# Design review: a minibinder for ribosome-binding factor A

The target was ribosome-binding factor A from Blastopirellula.

Target sequence: MQLCRQVLETLEMVLSGEIDDDRLPILHVVEVVPAPDSSRMLVTLSADIAATDDDPDEILNTLSEYADLLRMEVAAAIHRKKAPQLLFHLAPSPLSPLDSDD

Starting binder sequence: SPEEEEKEEISEKLKEAVKIFRGDPSREELKEAFDILIGVLEKIDPPLAKAGRELRNSLVAGESKKTILNKVKHLFFPYLKQLEEEGEVNVFNQ

This is the structural model for those sequences.
């Protein structure tokens, strides 16, 4: 869906370039899909592979502080008065066996 | 009507899951809540069901209850509130 791709590209740009917050690692927008139509979109994010120490609770709490900004930037980019509602899903981290014994 | 009965059954299941999430659930109770939630979402919003399965898998893999519940709070509670505002469910109006 072209609208979902436009939303994805906008969010990636804002998260990588406009938000300057040390509590956030580099985040990638993995996927944007309608849920179930263009009035609401599920945004799946992942932390960059180098973000080994970042606390997912802090990432999500910090993202919630930017929810209005992100929605506003999407509205501006797609040239609509009413932006889609956004739902943010942080993709599960791979299991880390850091403390496993051999 | 069959449609109204289905919406009511969906709402009752979602209320049960939310009640568990808002309580102080054990890990087993969390798995039960996810099974309820996923079962409903598979019917009404497959992308959200997929997200639910990913979180349940993380729970089974050992991710902390605190982190799991925080993810539910940031994804599924806003989703359910939006559905309720749209008149599709009655979960939080009690």
């Amino acid at each position: 869906m072209q609208l979902c791709r436009q939303v994805l590209e906008t969010l990636e740009m804002v998260l990588s370039g406009e938000i300057d917050d040390d509590r956030l690692p580099i985040l990638h927008v993995v996927e944007v899909v309608p849920a179930p139509d263009s009035s609401r979109m599920l945004v799946t994010l992942s932390a960059d592979i180098a973000a080994t120490d970042d606390d997912p609770d802090e990432i999500l709490n910090t993202l919630s502080e930017y929810a209005d900004l992100l929605r506003m930037e999407v509205a501006a980019a797609i040239h609509r008065k009413k932006a889609p509602q956004l739902l943010f899903h942080l993709a599960p981290s791979p299991l880390s066996p850091l403390d496993s014994d051999d | 009507s069959p449609e109204e009965e289905e919406k009511e059954e969906i709402s009752e299941k979602l209320k049960e899951a939310v009640k568990i999430f808002r309580g102080d659930p054990s890990r087993e109770e969390l798995k039960e809540a996810f099974d309820i939630l996923i079962g409903v979402l598979e019917k009404i919003d497959p992308p959200l069901a997929k997200a639910g399965r990913e979180l349940r898998n993380s729970l089974v893999a050992g991710e902390s209850k605190k982190t799991i519940l925080n993810k539910v709070k940031h994804l599924f509670f806003p989703y359910l509130k939006q559905l309720e505002e749209e008149g599709e469910v009655n979960v939080f109006n009690q």

All structures and binding effects here are model predictions, and experiments might show something different.

## The target's strands and the edges of the site

Trial 1 tried Leu48→Phe with Gln82→Phe in the binder; predicted binding dropped sharply. Leu48 had packed against target Leu87, while Gln82 had hydrogen-bonded to target Arg40. The variant had no reliable placement. Phenylalanine cannot make that hydrogen bond and may have been too bulky at 48, but the two effects could not be separated.

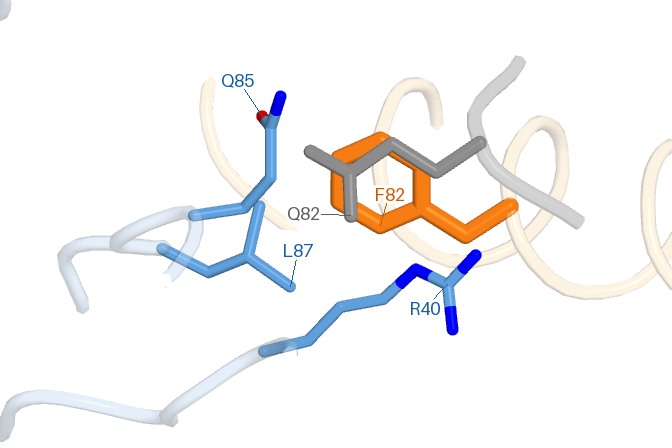
Gln82→Phe beside target Arg40, Gln85 and Leu87, with the old side chain gray, the new one orange and target residues blue. Here and below, any dashes link polar atoms that lie close in one sampled model; the text goes by what most predictions agree on, which may be fewer bonds.

Under Arg27→Lys and Leu55→Val, in trial 2, modelled affinity went up, and both mutations were kept. Position 27 had no stable target contact either way, and valine only grazed target His89, where leucine had packed. Elsewhere, binder Thr67 gained packing on target Asp57, and binder Asn70 a hydrogen bond to target Asn61. The binder may have settled closer to the target's helix, though neither mutation could be credited alone.

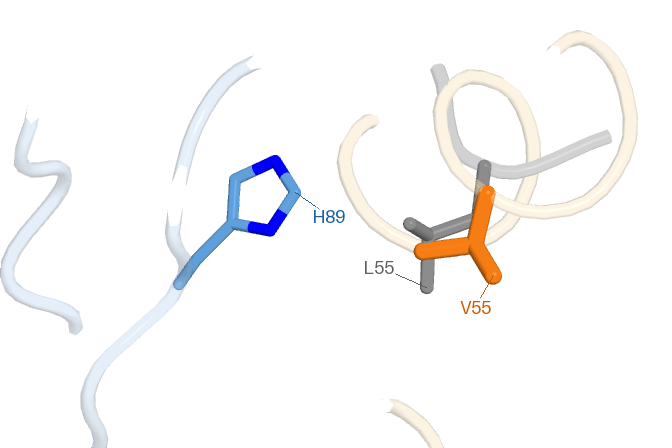
Leu55→Val beside target His89.

Trial 3 paired Ala51→Asp with Glu63→Leu, and computed binding fell far below the best design so far. Binder Ala51 had rested against target His89, whereas Glu63 had hardly reached target Pro56. No dependable complex emerged. Forcing a charge into alanine's close contact was the likelier cause, though it was not tested separately.

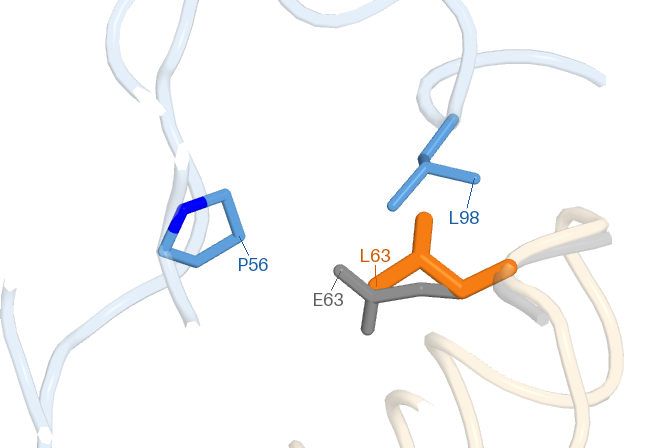
Glu63→Leu laid onto the earlier design's pose, with target Pro56 and Leu98.

Trial 4 tried Leu48→Tyr with Leu75→Trp; binding dropped steeply, per the model, and the docking became uncertain. Binder Leu48 had packed on target Leu42 and Leu87, and binder Leu75 on target Leu87 and His89. Large, rigid rings probably crowded this hydrophobic patch.

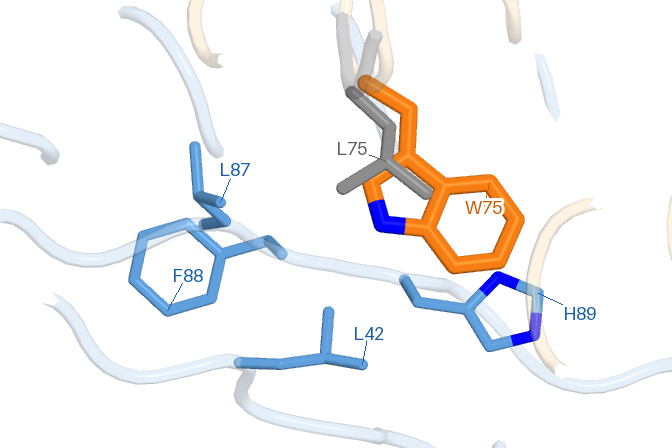
Leu75→Trp laid onto the earlier design's pose, with target Leu42, Leu87, Phe88 and His89.

Under Val60→Gln and Pro78→Ile, in trial 5, predicted affinity went down sharply, with no trustworthy pose. Binder Val60 had made no lasting target contact, and Pro78 had only brushed target Leu87, so the contacts did not explain the loss. Replacing a proline within a helix may have altered the binder's shape.

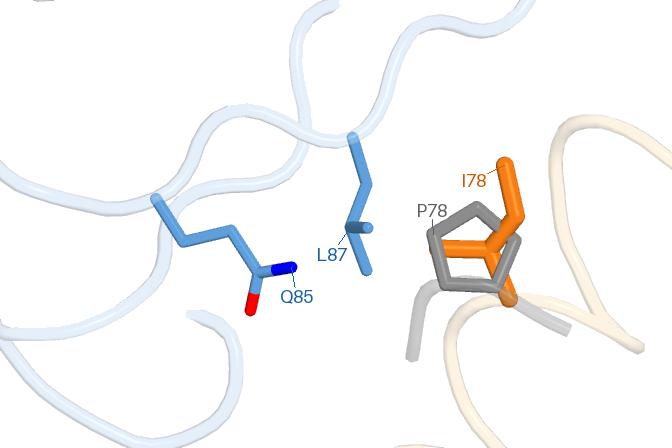
Pro78→Ile beside target Gln85 and Leu87.

Trial 6 made Gln82→Glu alone, and computed binding fell a long way. Glutamine had packed on target Arg40 and Gln85; glutamate formed a salt bridge with the former and a hydrogen bond to the latter. These attractive contacts did not account for the outcome. One possibility is that stripping water from the new charge cost more than the pairing returned.

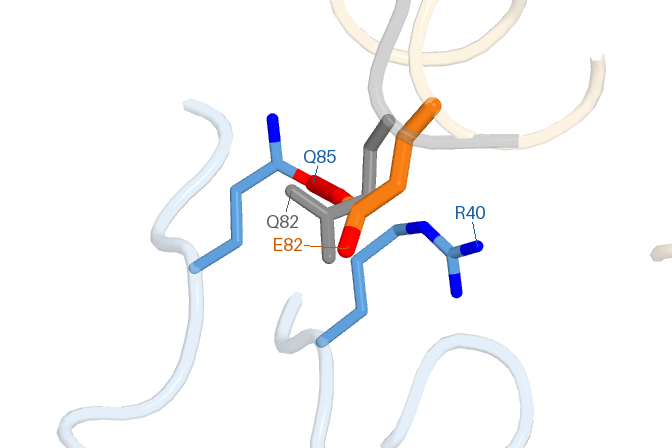
Gln82→Glu beside target Arg40 and Gln85.

Trial 7 tried Lys71→Trp with Tyr79→Glu; modelled binding dropped heavily, leaving no convincing complex. Binder Lys71 had only skimmed target Leu60, but Tyr79 had packed against target Arg40 and Leu87. Glutamate would be a poor substitute for a ring lying against leucine, although tryptophan's bulk could also have interfered.

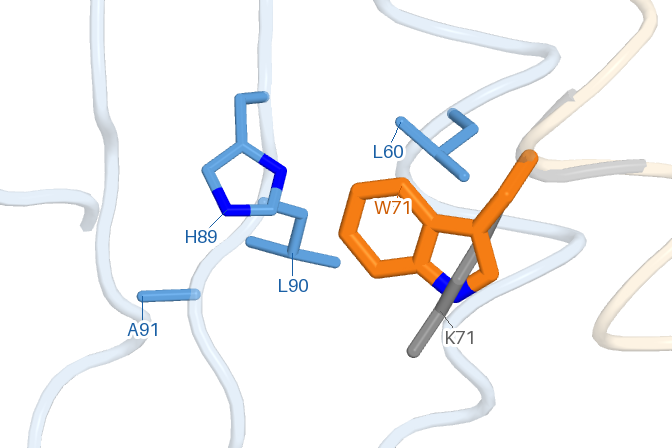
Lys71→Trp laid onto the earlier design's pose, with target Leu60, His89, Leu90 and Ala91.

## The target's helix and the neighbouring sheet

Under Asn70→Tyr, in trial 8, predicted affinity went down sharply, and the binder could not be placed reliably. Asn70 had hydrogen-bonded to target Asp57 and Asn61. As the only mutation, tyrosine was responsible, presumably because its long ring could not reproduce the short amide's bonding geometry.

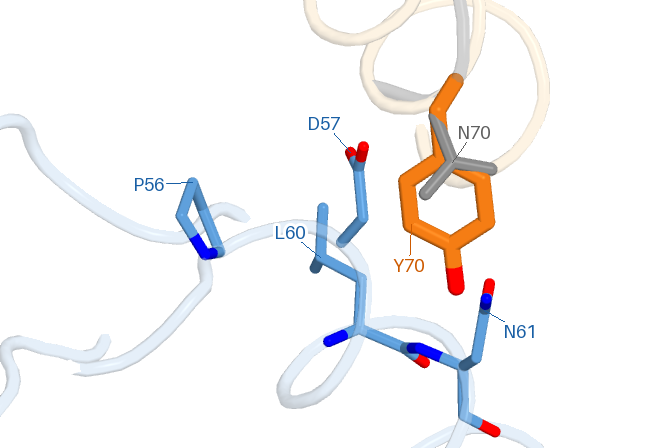
Asn70→Tyr laid onto the earlier design's pose, with target Pro56, Asp57, Leu60 and Asn61.

Trial 9 combined Pro47→Ile with Thr67→Gln, and computed binding was much weaker. Proline's packing on target Val33 gave way to glancing contacts, while position 67 lost its hydrogen bond to target Asp57. Binder Leu48 also left target Leu42, and binder Ala51 and Glu54 lost hold of target His89. This suggested that the binder helix carrying them had shifted.

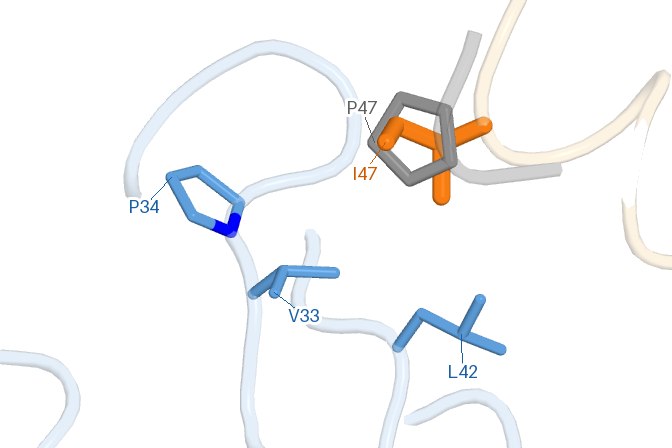
Pro47→Ile beside target Val33, Pro34 and Leu42.

Trial 10 tried Ser58→Ala with Asn70→Asp; binding plunged, per the model, and no credible pose remained. Binder Ser58 had scarcely met target Pro92, so suspicion fell on position 70. Aspartate matches asparagine in size, but would replace a hydrogen-bond donor with a negative charge facing target Asp57.

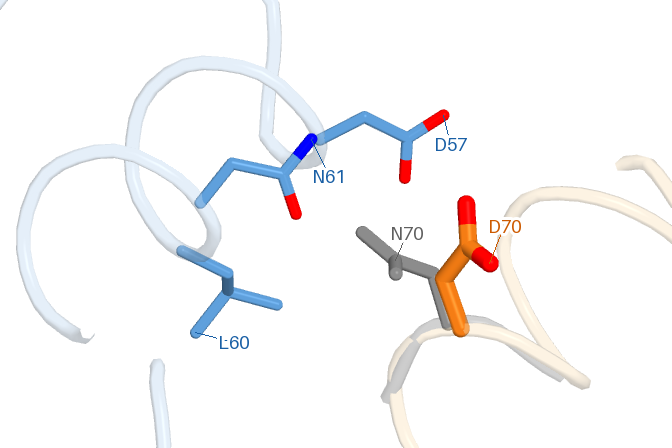
Asn70→Asp laid onto the earlier design's pose, with target Asp57, Leu60 and Asn61.

Under Leu48→Met, in trial 11, predicted affinity went up, and this became the best design so far. Methionine kept leucine's packing on target Leu42 and Leu87 and also reached target Ala35. Binder Lys50 gained a salt bridge with target Glu31. A slender, flexible hydrophobic chain apparently fitted where the rings of trials 1 and 4 may not have.

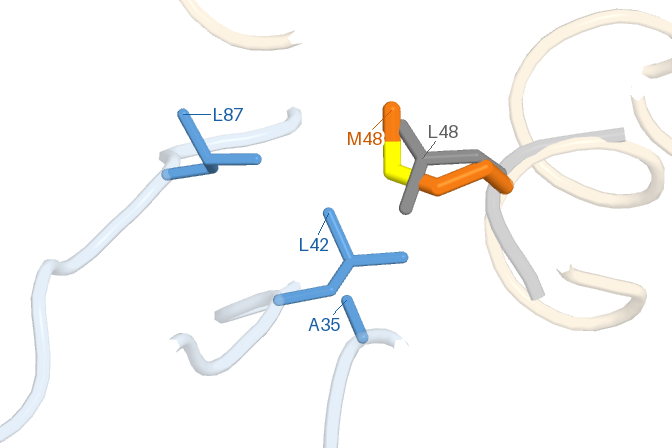
Leu48→Met beside target Ala35, Leu42 and Leu87.

Trial 12 repeated Gln82→Glu, now with Met48 present, and computed binding again fell steeply. Glutamate still packed on target Arg40 and Gln85, but lost glutamine's hydrogen bond to Arg40 and formed no salt bridge. Losses with and without the bridge suggested that this position favoured a neutral amide, despite the arginine nearby.

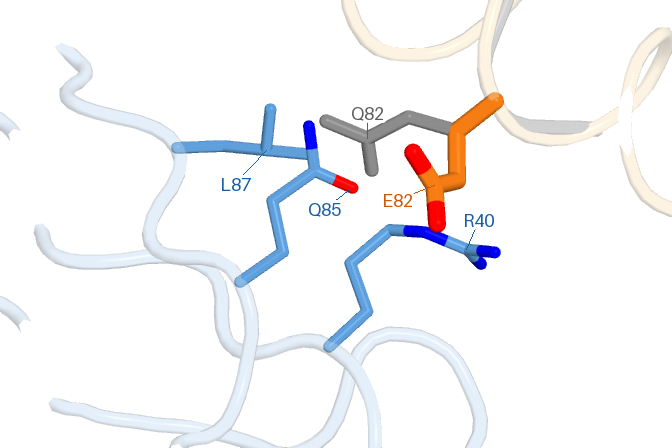
Gln82→Glu beside target Arg40, Gln85 and Leu87.

Trial 13 tried His74→Tyr; predicted binding dropped greatly, and the pose became doubtful. Binder His74 had both packed on target Leu60 and hydrogen-bonded to target Asn61. Tyrosine is also aromatic, but its polar group sits farther out, probably too far to do both jobs.

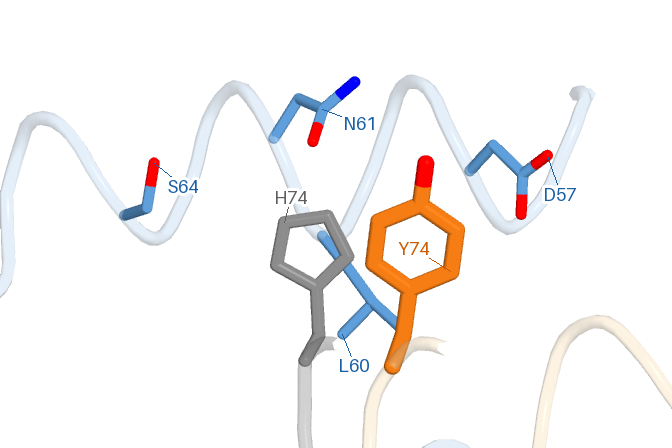
His74→Tyr beside target Asp57, Leu60, Asn61 and Ser64.

## The target's Ala35–Pro36 loop and the Arg40 edge

Under Asp45→Gly, in trial 14, modelled affinity went down. Aspartate, in a binder loop, had packed on target Ala35 and Pro36; glycine held neither. Binder Asn70 also lost a hydrogen bond to target Asp57. Removing the side chain probably cost both packing and loop rigidity.

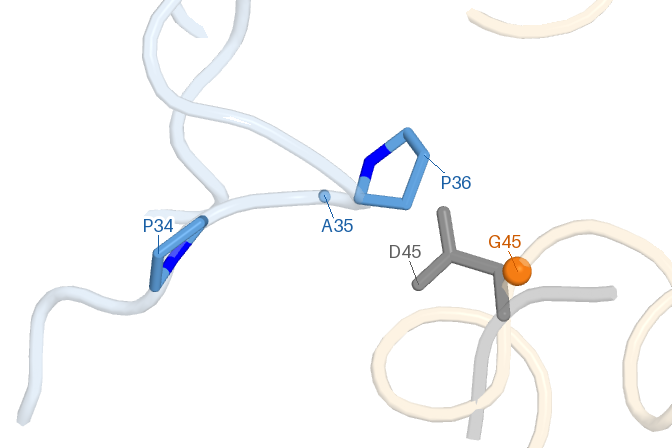
Asp45→Gly beside target Pro34, Ala35 and Pro36.

Trial 15 paired Asp45→Asn with Leu80→Ile, and computed binding rose, so both were carried forward. Asparagine kept the packing on target Ala35 and Pro36 and added a hydrogen bond to Ala35's backbone, which its amide can donate and a carboxylate cannot. Binder Asn70 gained a bond to the backbone of target Asp57. Meanwhile, the binder's Pro47, Met48 and Lys50 lost contact with the target's Val33, Ala35 and Glu31, respectively. Position 80 had no consistent target contact, making Asn45 the likelier contributor, though this was not isolated.

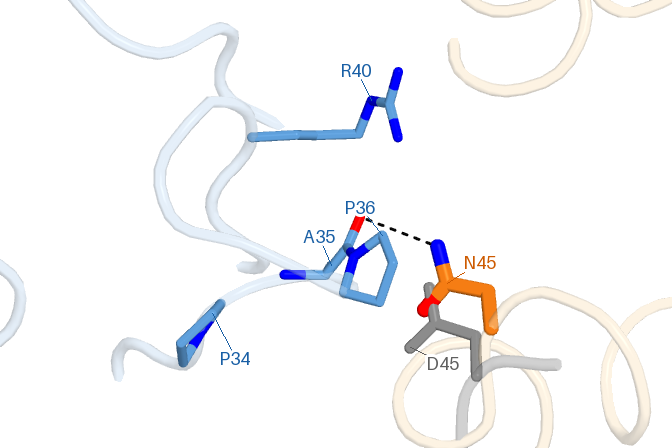
Asp45→Asn beside target Pro34, Ala35, Pro36 and Arg40.

Trial 16 tried Pro47→Ser with Gln82→Lys; binding dropped sharply, per the model, with no reliable docking. Binder Pro47 had packed on target Ala35, and Gln82 had hydrogen-bonded to target Arg40. Lysine could have repelled that arginine, while serine may have loosened the start of a binder helix.

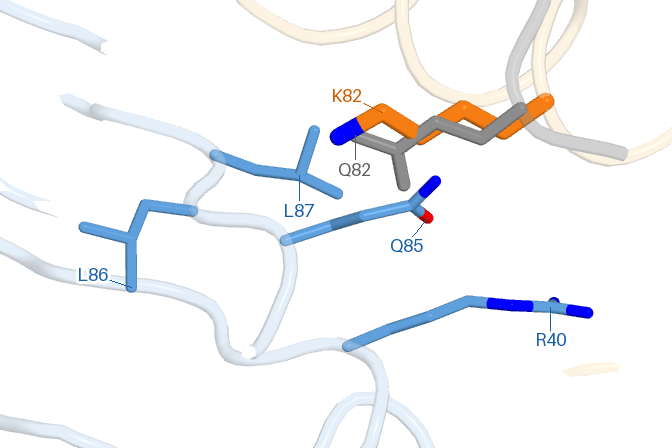
Gln82→Lys beside target Arg40, Gln85, Leu86 and Leu87.

## Around the target's Asp57

Under Lys66→Tyr, in trial 17, predicted affinity went down. Lysine had formed a salt bridge with target Asp57, which tyrosine only grazed. The lost charge pairing was the natural explanation.

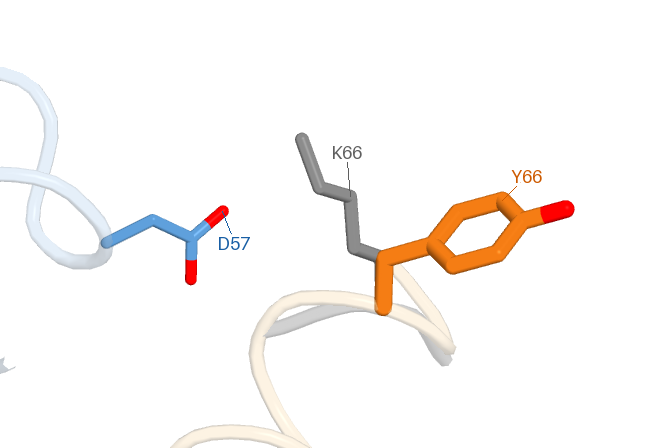
Lys66→Tyr beside target Asp57.

Trial 18 combined Ile44→Tyr with Asn70→Glu, and computed binding declined. Binder position 44 only brushed target Pro36, before and after. Glutamate packed on target Asp57 but lost asparagine's hydrogen bonds to its side chain and backbone. That loss, with like charges now adjacent, probably outweighed new packing between binder His74 and target Asn61.

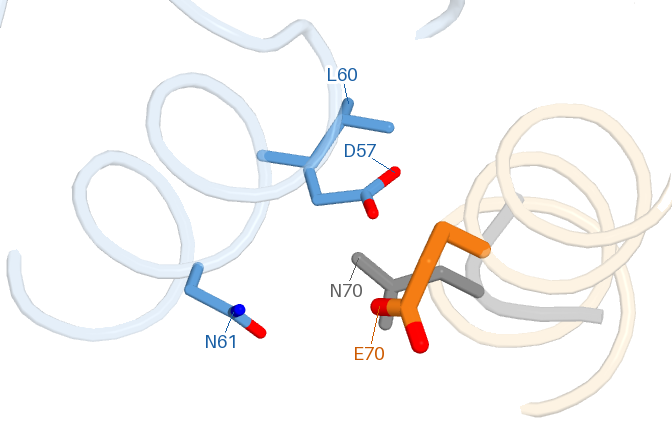
Asn70→Glu beside target Asp57, Leu60 and Asn61.

Trial 19 tried Thr67→Trp with Asn70→Met; modelled binding dropped. Tryptophan made no sustained target contact, methionine packed on target Pro56 and Asp57, and neither kept its predecessor's hydrogen bonding to Asp57. Binder Lys73 replaced Lys66 as that aspartate's salt-bridge partner. Binder Lys71 gained hydrogen bonds to target His89 and Leu90, while binder Ala51 and Glu54 lost His89. The rearrangement apparently did not make up for the missing contacts.

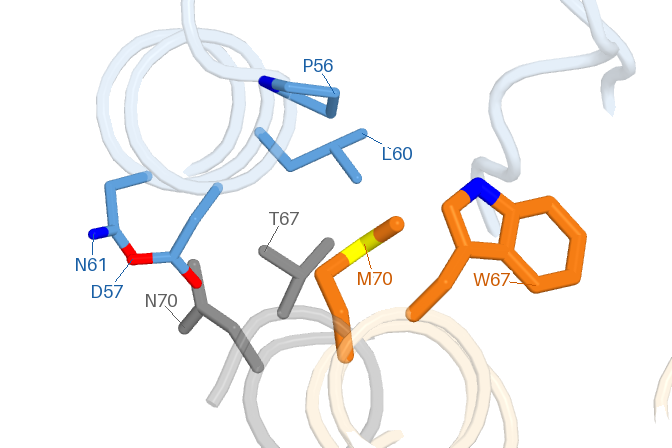
Asn70→Met and Thr67→Trp beside target Pro56, Asp57, Leu60 and Asn61.

## The resulting design and what the target wants

The best design overall came from trial 15 and carried Arg27→Lys, Asp45→Asn, Leu48→Met, Leu55→Val and Leu80→Ile. It was predicted to bind far better than the start, with a confidently modelled interface.

Final binder sequence: SPEEEEKEEISEKLKEAVKIFRGDPSKEELKEAFDILIGVLEKINPPMAKAGREVRNSLVAGESKKTILNKVKHLFFPYIKQLEEEGEVNVFNQ

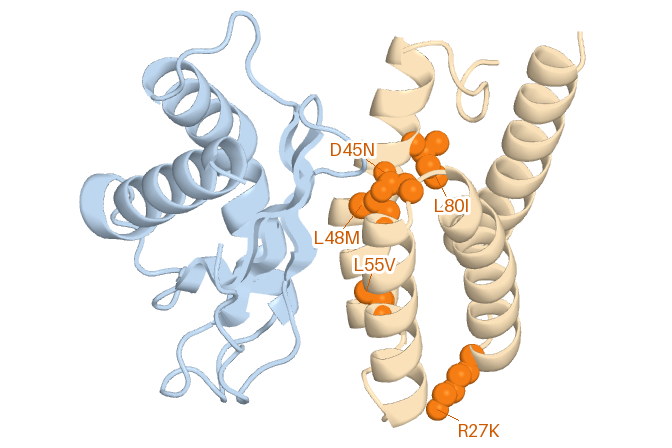
The whole final complex, with the target pale blue, the binder pale orange and side chains that differ from the start as orange spheres.

Across the target's Leu42, Leu87 and His89, the predictions favoured close hydrophobic packing from binder Met48, Ala51, Leu75 and Tyr79, with Glu54 hydrogen-bonding to His89. Variants with rings at 48 or 75, or acids at 51 or 79, fared badly, although each carried a second mutation.

At the target's helix, they favoured a positive charge at binder position 66 and short hydrogen-bonding side chains, Thr67 and Asn70, around Asp57. Binder His74 served both target Leu60 and Asn61. Tyrosine at 66, 70 or 74 weakened predicted binding on its own, and every variant replacing Asn70 did worse.

At the edges, the predictions favoured neutral amides: binder Asn45 against the target's Ala35–Pro36 loop, supported by Pro47, and binder Gln82 against target Arg40. They argued against glycine at 45 and against glutamate at 82, where binder Glu86 already supplied a salt bridge to that arginine.